Designing a minibinder against a VapC family toxin

How can a small protein cover exposed hydrophobic side chains, pair with a backbone edge and accommodate nearby arginines all at once? That is the problem posed by this site on a type II toxin-antitoxin system VapC family toxin from Burkholderiales. All structures and outcomes here are computed predictions, with no experiment behind them.

Target sequence: MCSTPTSCRNSGTAKPNPSAAVREWAASVPQSSFFLSAITVLELETGILRLERREPPQGGALRRWFDGLRDAFDGRILPFDDRAAMLCAPMHVPDPKDYRDAMIAATAIAHRFTLVTRNVRDFEQTAVKLFDPWTGGR

Starting binder: QPVLFDIDFPPDDEDYNEEDDELFEVRNKNGELIMYIYSSPRGQTIGKGVELSEKEKKKRAKAFRALFKELRR

Predicted starting complex, target first:
Amino acid sequence: MCSTPTSCRNSGTAKPNPSAAVREWAASVPQSSFFLSAITVLELETGILRLERREPPQGGALRRWFDGLRDAFDGRILPFDDRAAMLCAPMHVPDPKDYRDAMIAATAIAHRFTLVTRNVRDFEQTAVKLFDPWTGGR
Amino acid sequence: QPVLFDIDFPPDDEDYNEEDDELFEVRNKNGELIMYIYSSPRGQTIGKGVELSEKEKKKRAKAFRALFKELRR
Repeated sequence: MCSTPTSCRNSGTAKPNPSAAVREWAASVPQSSFFLSAITVLELETGILRLERREPPQGGALRRWFDGLRDAFDGRILPFDDRAAMLCAPMHVPDPKDYRDAMIAATAIAHRFTLVTRNVRDFEQTAVKLFDPWTGGR
Repeated sequence: QPVLFDIDFPPDDEDYNEEDDELFEVRNKNGELIMYIYSSPRGQTIGKGVELSEKEKKKRAKAFRALFKELRR
């Protein structure tokens, strides 16, 4: 039983309502301030290509979603360039780190962006500035 | 200030409960739908603001899980 688009587990209990926190945060940030990493684009394209071969109807549906996403973020997809690479490399030494996490963190650091994610643990060992809107940034 | 949004949707384990999934409509001051943020306890995505039925939302969520499962193994 998934949450509805207009309300989700908002029962009026004393507990925080993550749905309201995320909604309030997203409404407070101009749409033009949201960026994606080229590493994310690479991952999504790779996975969609694989699904288009294995499960064409599902792959096709994701292709349409991804085309819309890329259109919406045109001009707001950050590259993984030389500067990001120089920031990324130390994250793997001496202790190995998941490559996608490191590259995404390094991209954000290179541009001085805050990385928005629910998965803060994946990035806590990097210098990237983190914000988790599901907890209200606590 | 600008943010880099992490799109990641790690595969669920055997005790996954889809009731924990949430979809958030983000509307501007005029009430226009500008984006969706979709999340589970393990991940988040963002999408272009397009009105979707509840059935379409569930299908999209399952598609995201299949996508990221494919990427991770």

Each design modifies the best design so far, and its changes carry forward only where stated. Changed residues are always the binder's, and the residues they touch are the target's.

1. What does E19->V + Q44->L do? Loop residue E19 has no steady contact, while strand residue Q44 hydrogen-bonds to target T117 and the R118 backbone and rests against W134. Predicted affinity is lower. L44 keeps only W134, and V19 grazes N17 and S19. The lost hydrogen bonds may matter, though neither change is isolated.

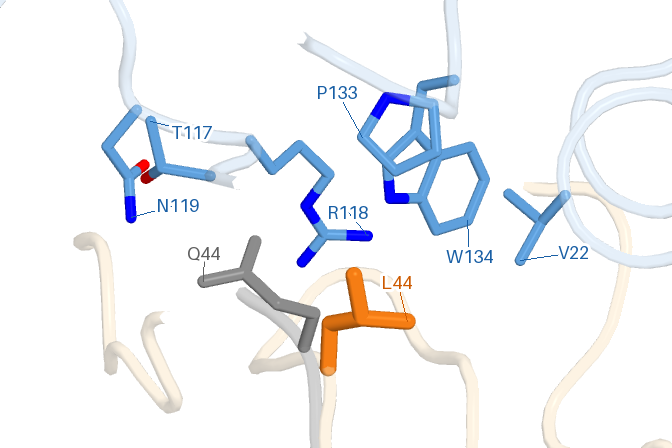
Q44->L near target T117, R118 and W134, with the old side chain gray, the new one orange and target residues blue. Each close-up shows one of several predicted models, with close polar atoms joined by dashes; the text follows the consensus of the predictions, so the two can differ.

2. What about G43->L, at a strand glycine that brushes target N119? This lowers predicted affinity. Leucine finds no steady partner, and binder Q44 loses its hydrogen bond to T117, so the added bulk may disturb the strand.

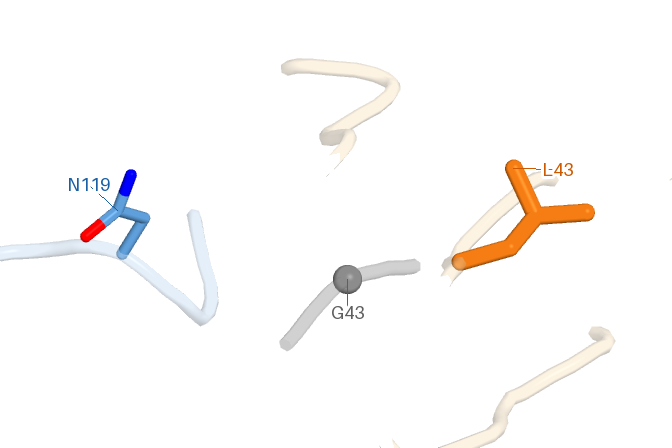
G43->L beside target N119.

3. How does I46->V + A63->V fare? Strand residue I46 lies against target F34 and F73, and helix residue A63 against Q58 and L62. Predicted affinity comes out lower. V46 keeps only F73, while V63 meets A61 and L62. Poorer coverage of the aromatic patch is one possible cause.

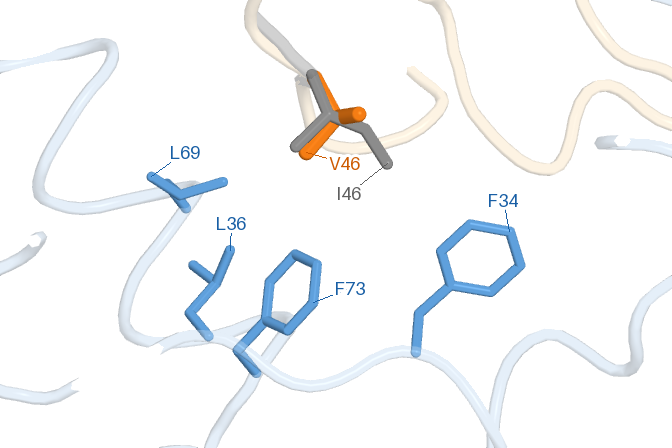
I46->V near target F34, L36, L69 and F73.

4. Does L23->I matter, at a strand position that only grazes target T4? Predicted affinity is about the same. Isoleucine makes no lasting contact, as might be expected of a conservative change at the margin.

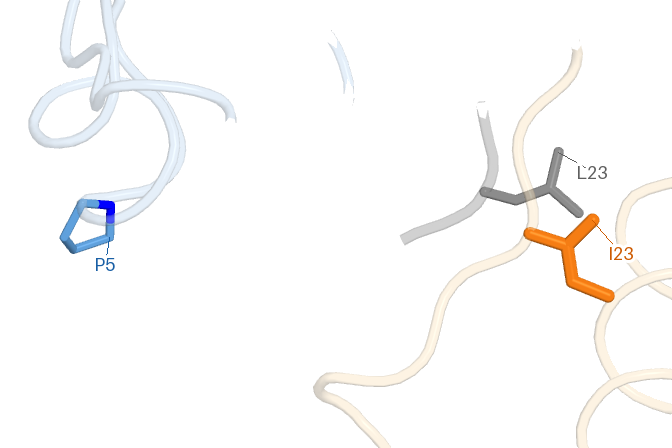
L23->I near target P5.

5. What follows from E19->S + R42->E + Q44->I? E19 has no steady partner, loop residue R42 makes a backbone hydrogen bond to target N119, and Q44 bonds to T117 and R118. The design has lower predicted affinity. S19 and E42 hold no contacts, and I44 meets R118 and W134 without hydrogen bonding. Losing polar links is a plausible shared cause.

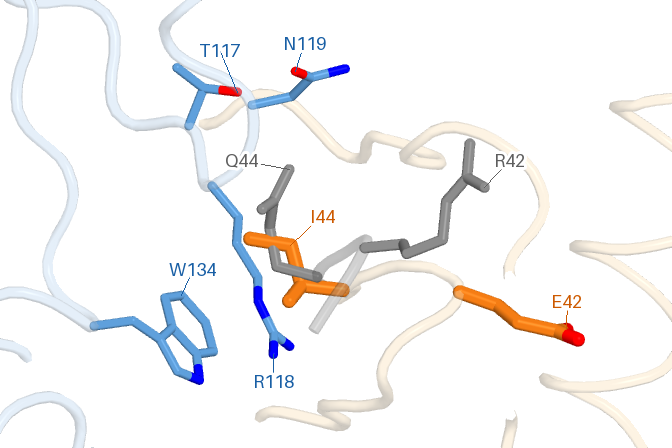
Q44->I + R42->E near target T117, R118, N119 and W134.

6. What happens with F9->Y + A63->L? Loop residue F9 lacks a steady contact, and A63 touches target Q58 and L62. Predicted affinity is higher, and both changes carry forward. Y9 lies against E43 and hydrogen-bonds to it, while L63 adds A61 to the alanine's partners. The new hydroxyl, the fuller helix packing or both could be responsible.

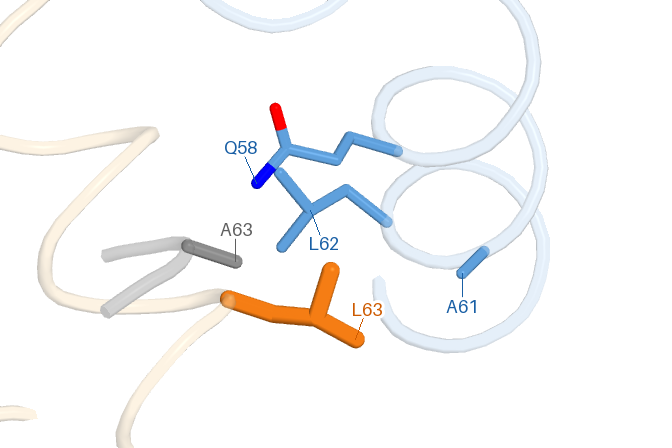
A63->L against target Q58, A61 and L62.

7. And Q44->S, where glutamine now bonds to target T117 and touches W134? With higher predicted affinity, this becomes the best design so far. Serine keeps only W134, but binder D8 moves its salt bridge from R100 to R118, and binder P2 gains a backbone bond to T114. A small polar residue may let the surrounding interface settle.

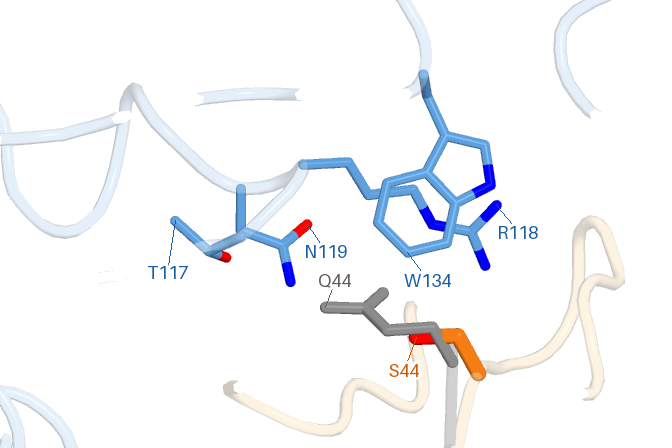
Q44->S near target T117, R118 and W134.

8. What comes of S39->N + P41->K + K48->P? Strand residue S39 hydrogen-bonds to target W134. In the loops, P41 grazes R118, and K48 touches G68 and A72 and forms a salt bridge with D71. Predicted affinity is lower. N39 bonds to R118 and W134, K41 still grazes R118, and P48 meets G68 and L69 without the bridge. Lysine near an arginine may be unfavorable.

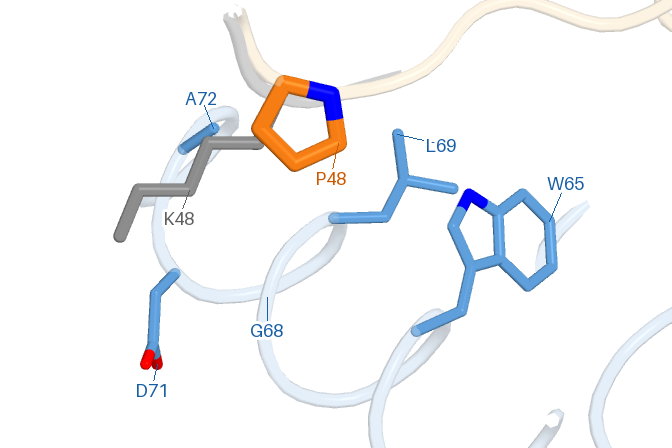
K48->P near target G68, L69, D71 and A72.

9. What comes of L23->I + S39->N + K48->P? L23 has no steady partner, S39 bonds to target W134, and K48 pairs with D71. Here predicted affinity is higher, and all three changes are kept. I23 stays out of contact, N39 bonds to W134, P48 covers G68 and L69, and binder E22 gains a salt bridge to R23. Since L23->I alone was neutral, P41->K is the likely liability in design 8.

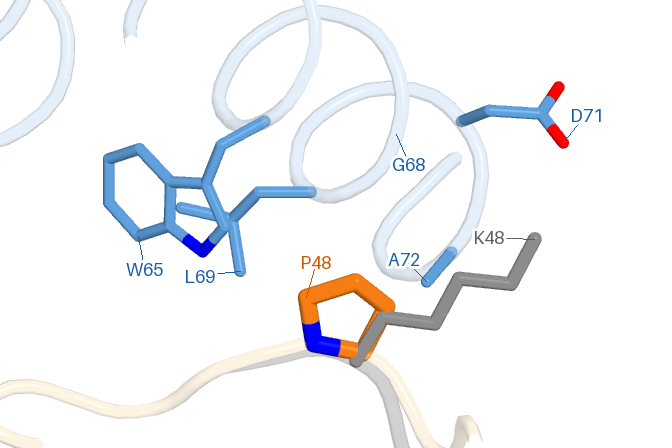
K48->P beside target W65, G68, L69 and D71.

10. How does G43->D fare, with the glycine now brushing target R118? Predicted affinity is far lower. Aspartate forms no salt bridge with R118, and binder D8 loses its own. Together with the leucine result, this suggests that the position needs glycine's small size or backbone freedom.

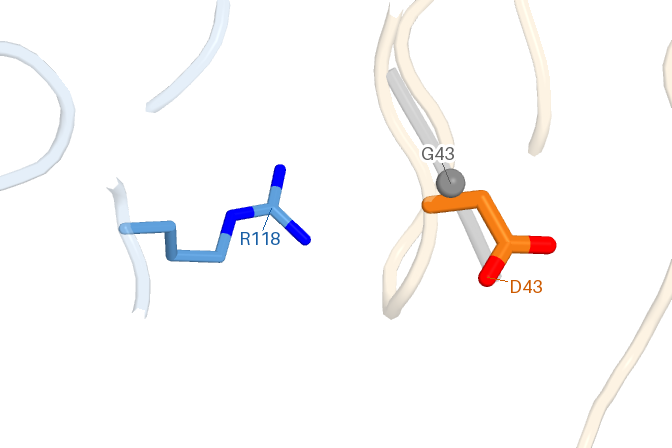
G43->D beside target R118.

11. What does E70->N do to a helix position that forms a salt bridge with target R54? It leaves predicted affinity far lower. Asparagine touches G47 and L51 and hydrogen-bonds with R50 and R54, but these neutral contacts apparently cannot replace the charge pair.

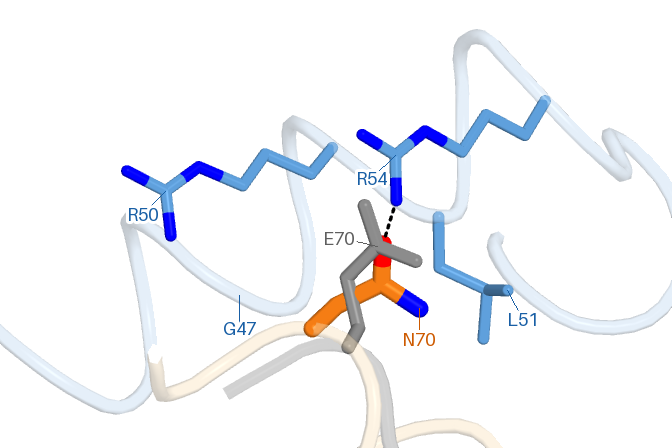
E70->N near target G47, R50, L51 and R54.

12. What about D8->K, where the loop aspartate pairs with target R118 and hydrogen-bonds to N119? Much lower predicted affinity results. Lysine forms salt bridges with D101 and D122 but sits close to R100, which loses its backbone hydrogen bond with binder I7. Repulsion and the lost R118 pairing probably outweigh the new bridges.

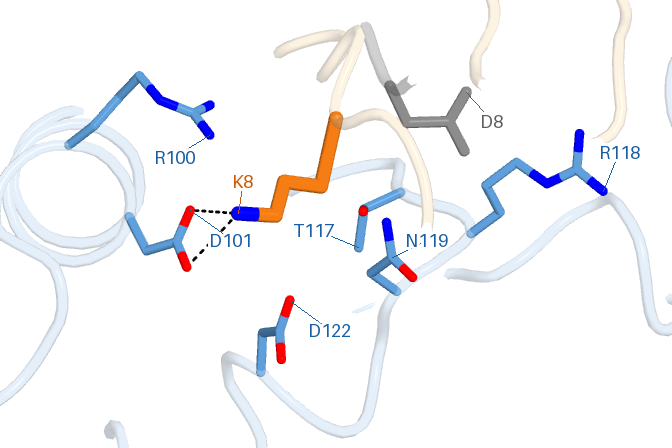
D8->K among target R100, D101, R118 and D122.

13. What happens with I34->V + P41->S + P48->Y? Strand residue I34 touches target Q31 and makes a backbone bond to it, P41 grazes R118, and P48 covers G68 and L69. Predicted affinity is far lower. V34 loses the bond, S41 still grazes R118, and Y48 reaches Q31, L69, A72 and F73. Removing both prolines may loosen the loops despite the wider contact.

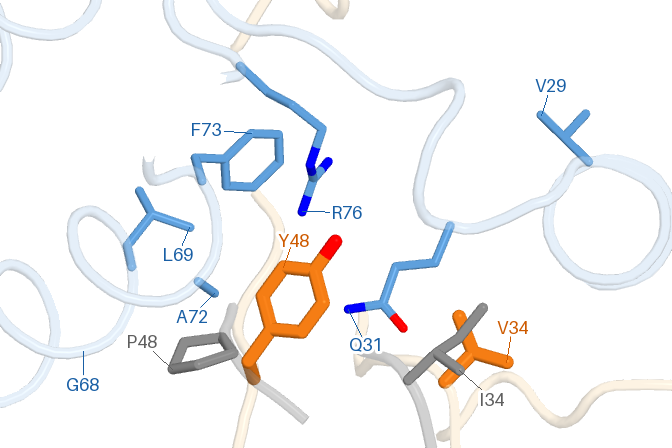
P48->Y + I34->V near target Q31, L69, A72 and F73.

14. And D6->G + D8->S? These loop aspartates pair with target R100 and R118 respectively, and D6 also bonds to the V116 backbone. The pair of changes lowers predicted affinity. G6 only skims L36 and T40, while S8 hydrogen-bonds to T117 and the R118 backbone. Lost charge pairing and a more flexible loop could both contribute.

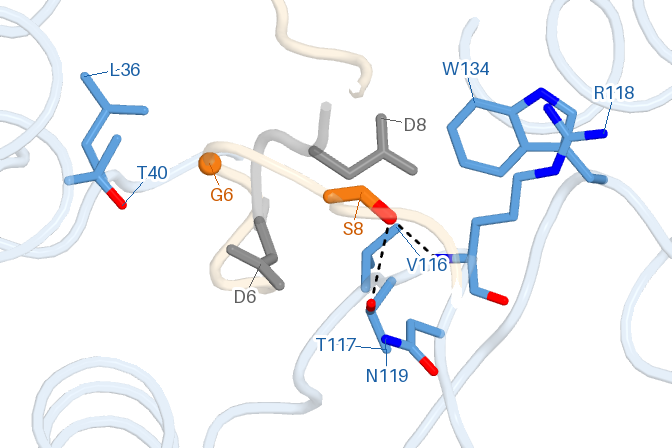
D8->S + D6->G near target V116, T117 and R118.

15. What follows from F24->Y + I46->P? Both sit in strands, F24 against target V22 and R23, and I46 against F34 and F73. Predicted affinity ends up lower. Y24 keeps V22 and hydrogen-bonds to S19, while P46 trades F34 for L36. Proline may fit the strand poorly, though its effect is not isolated.

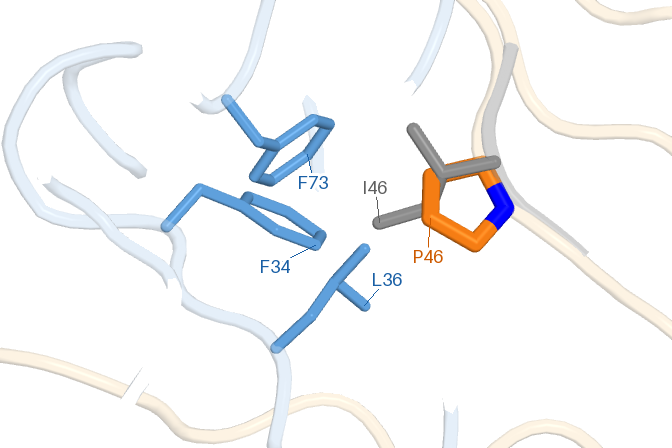
I46->P near target F34, L36 and F73.

16. Does Y36->V matter, given that this strand tyrosine hydrogen-bonds to target W65? Predicted affinity is essentially unchanged, and tyrosine stays. Valine has no steady partner, but binder T45 now meets W65 and binder I46 meets L36, perhaps compensating.

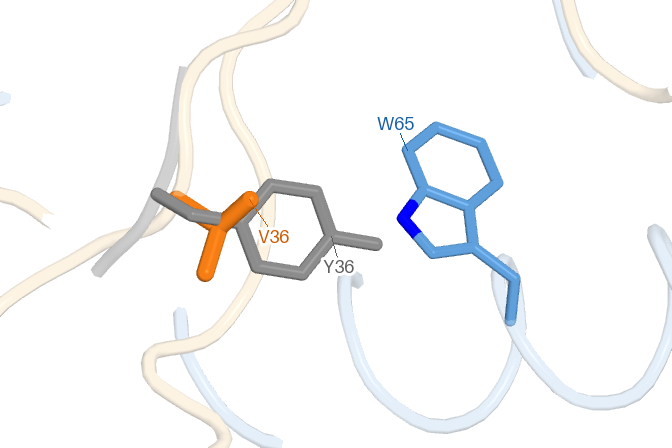
Y36->V beside target W65.

17. How does I34->L + T45->I + R73->H fare? I34 bonds to target Q31, strand residue T45 skims W65, and terminal R73 lies near the like-charged R54. Predicted affinity is lower. L34 keeps its hold on Q31, I45 rests against L44 and W65, and H73 grazes R50. These seemingly favorable contacts do not explain the result.

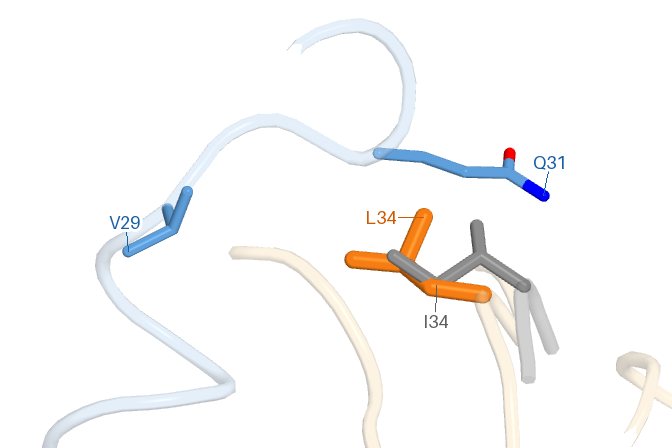
I34->L near target V29 and Q31.

18. What does E22->T + E70->Q do? Strand residue E22 bonds to target S19 and pairs with R23, while E70 pairs with R54. The design has far lower predicted affinity. T22 merely brushes S19, and Q70 hydrogen-bonds with R50 and R54. As in design 11, losing the charge at position 70 is a likely cause, though E22->T may contribute.

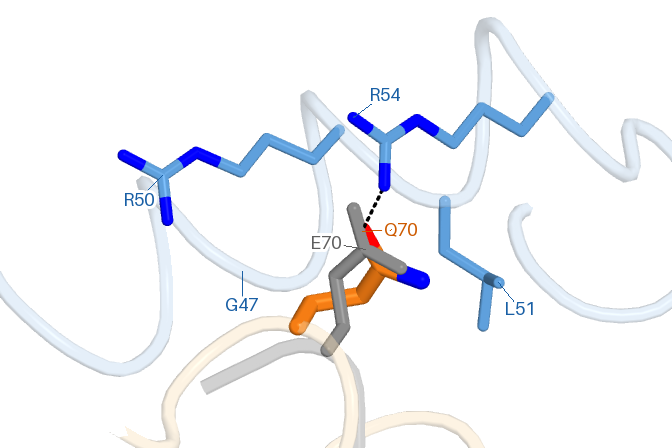
E70->Q near target G47, R50, L51 and R54.

Design 9 is the best overall, with a confidently modelled interface and far higher predicted affinity than the start. It carries F9->Y + L23->I + S39->N + Q44->S + K48->P + A63->L.

Final binder: QPVLFDIDYPPDDEDYNEEDDEIFEVRNKNGELIMYIYNSPRGSTIGPGVELSEKEKKKRAKLFRALFKELRR

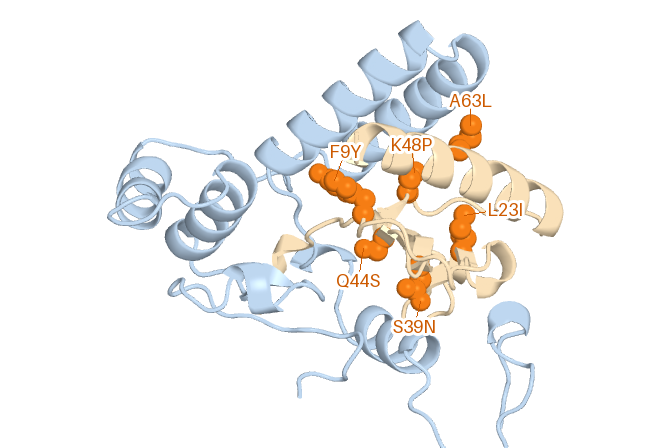
The final complex, with the target pale blue, the binder pale orange and side chains that differ from the start as orange spheres.

What does this target want from a binder? The modelled interface rests on binder residues 2 to 6 pairing with the target backbone, with L4 in a largely hydrophobic pocket. Nonpolar binder residues cover the other patches: I46 on target F34 and F73, and L63, F64 and L67 around target L62.

The predictions favor acidic side chains at binder positions 8 and 70, and probably 6, facing target R118, R54 and R100 respectively. They also favor glycine at 43 and serine at 44, while Y9, L63, N39 and P48 are supported only in combination. They argue against neutralizing or reversing those acids or adding a side chain at 43 and, less certainly, against lysine at 41, bulky hydrophobic residues at 44, and valine or proline at 46.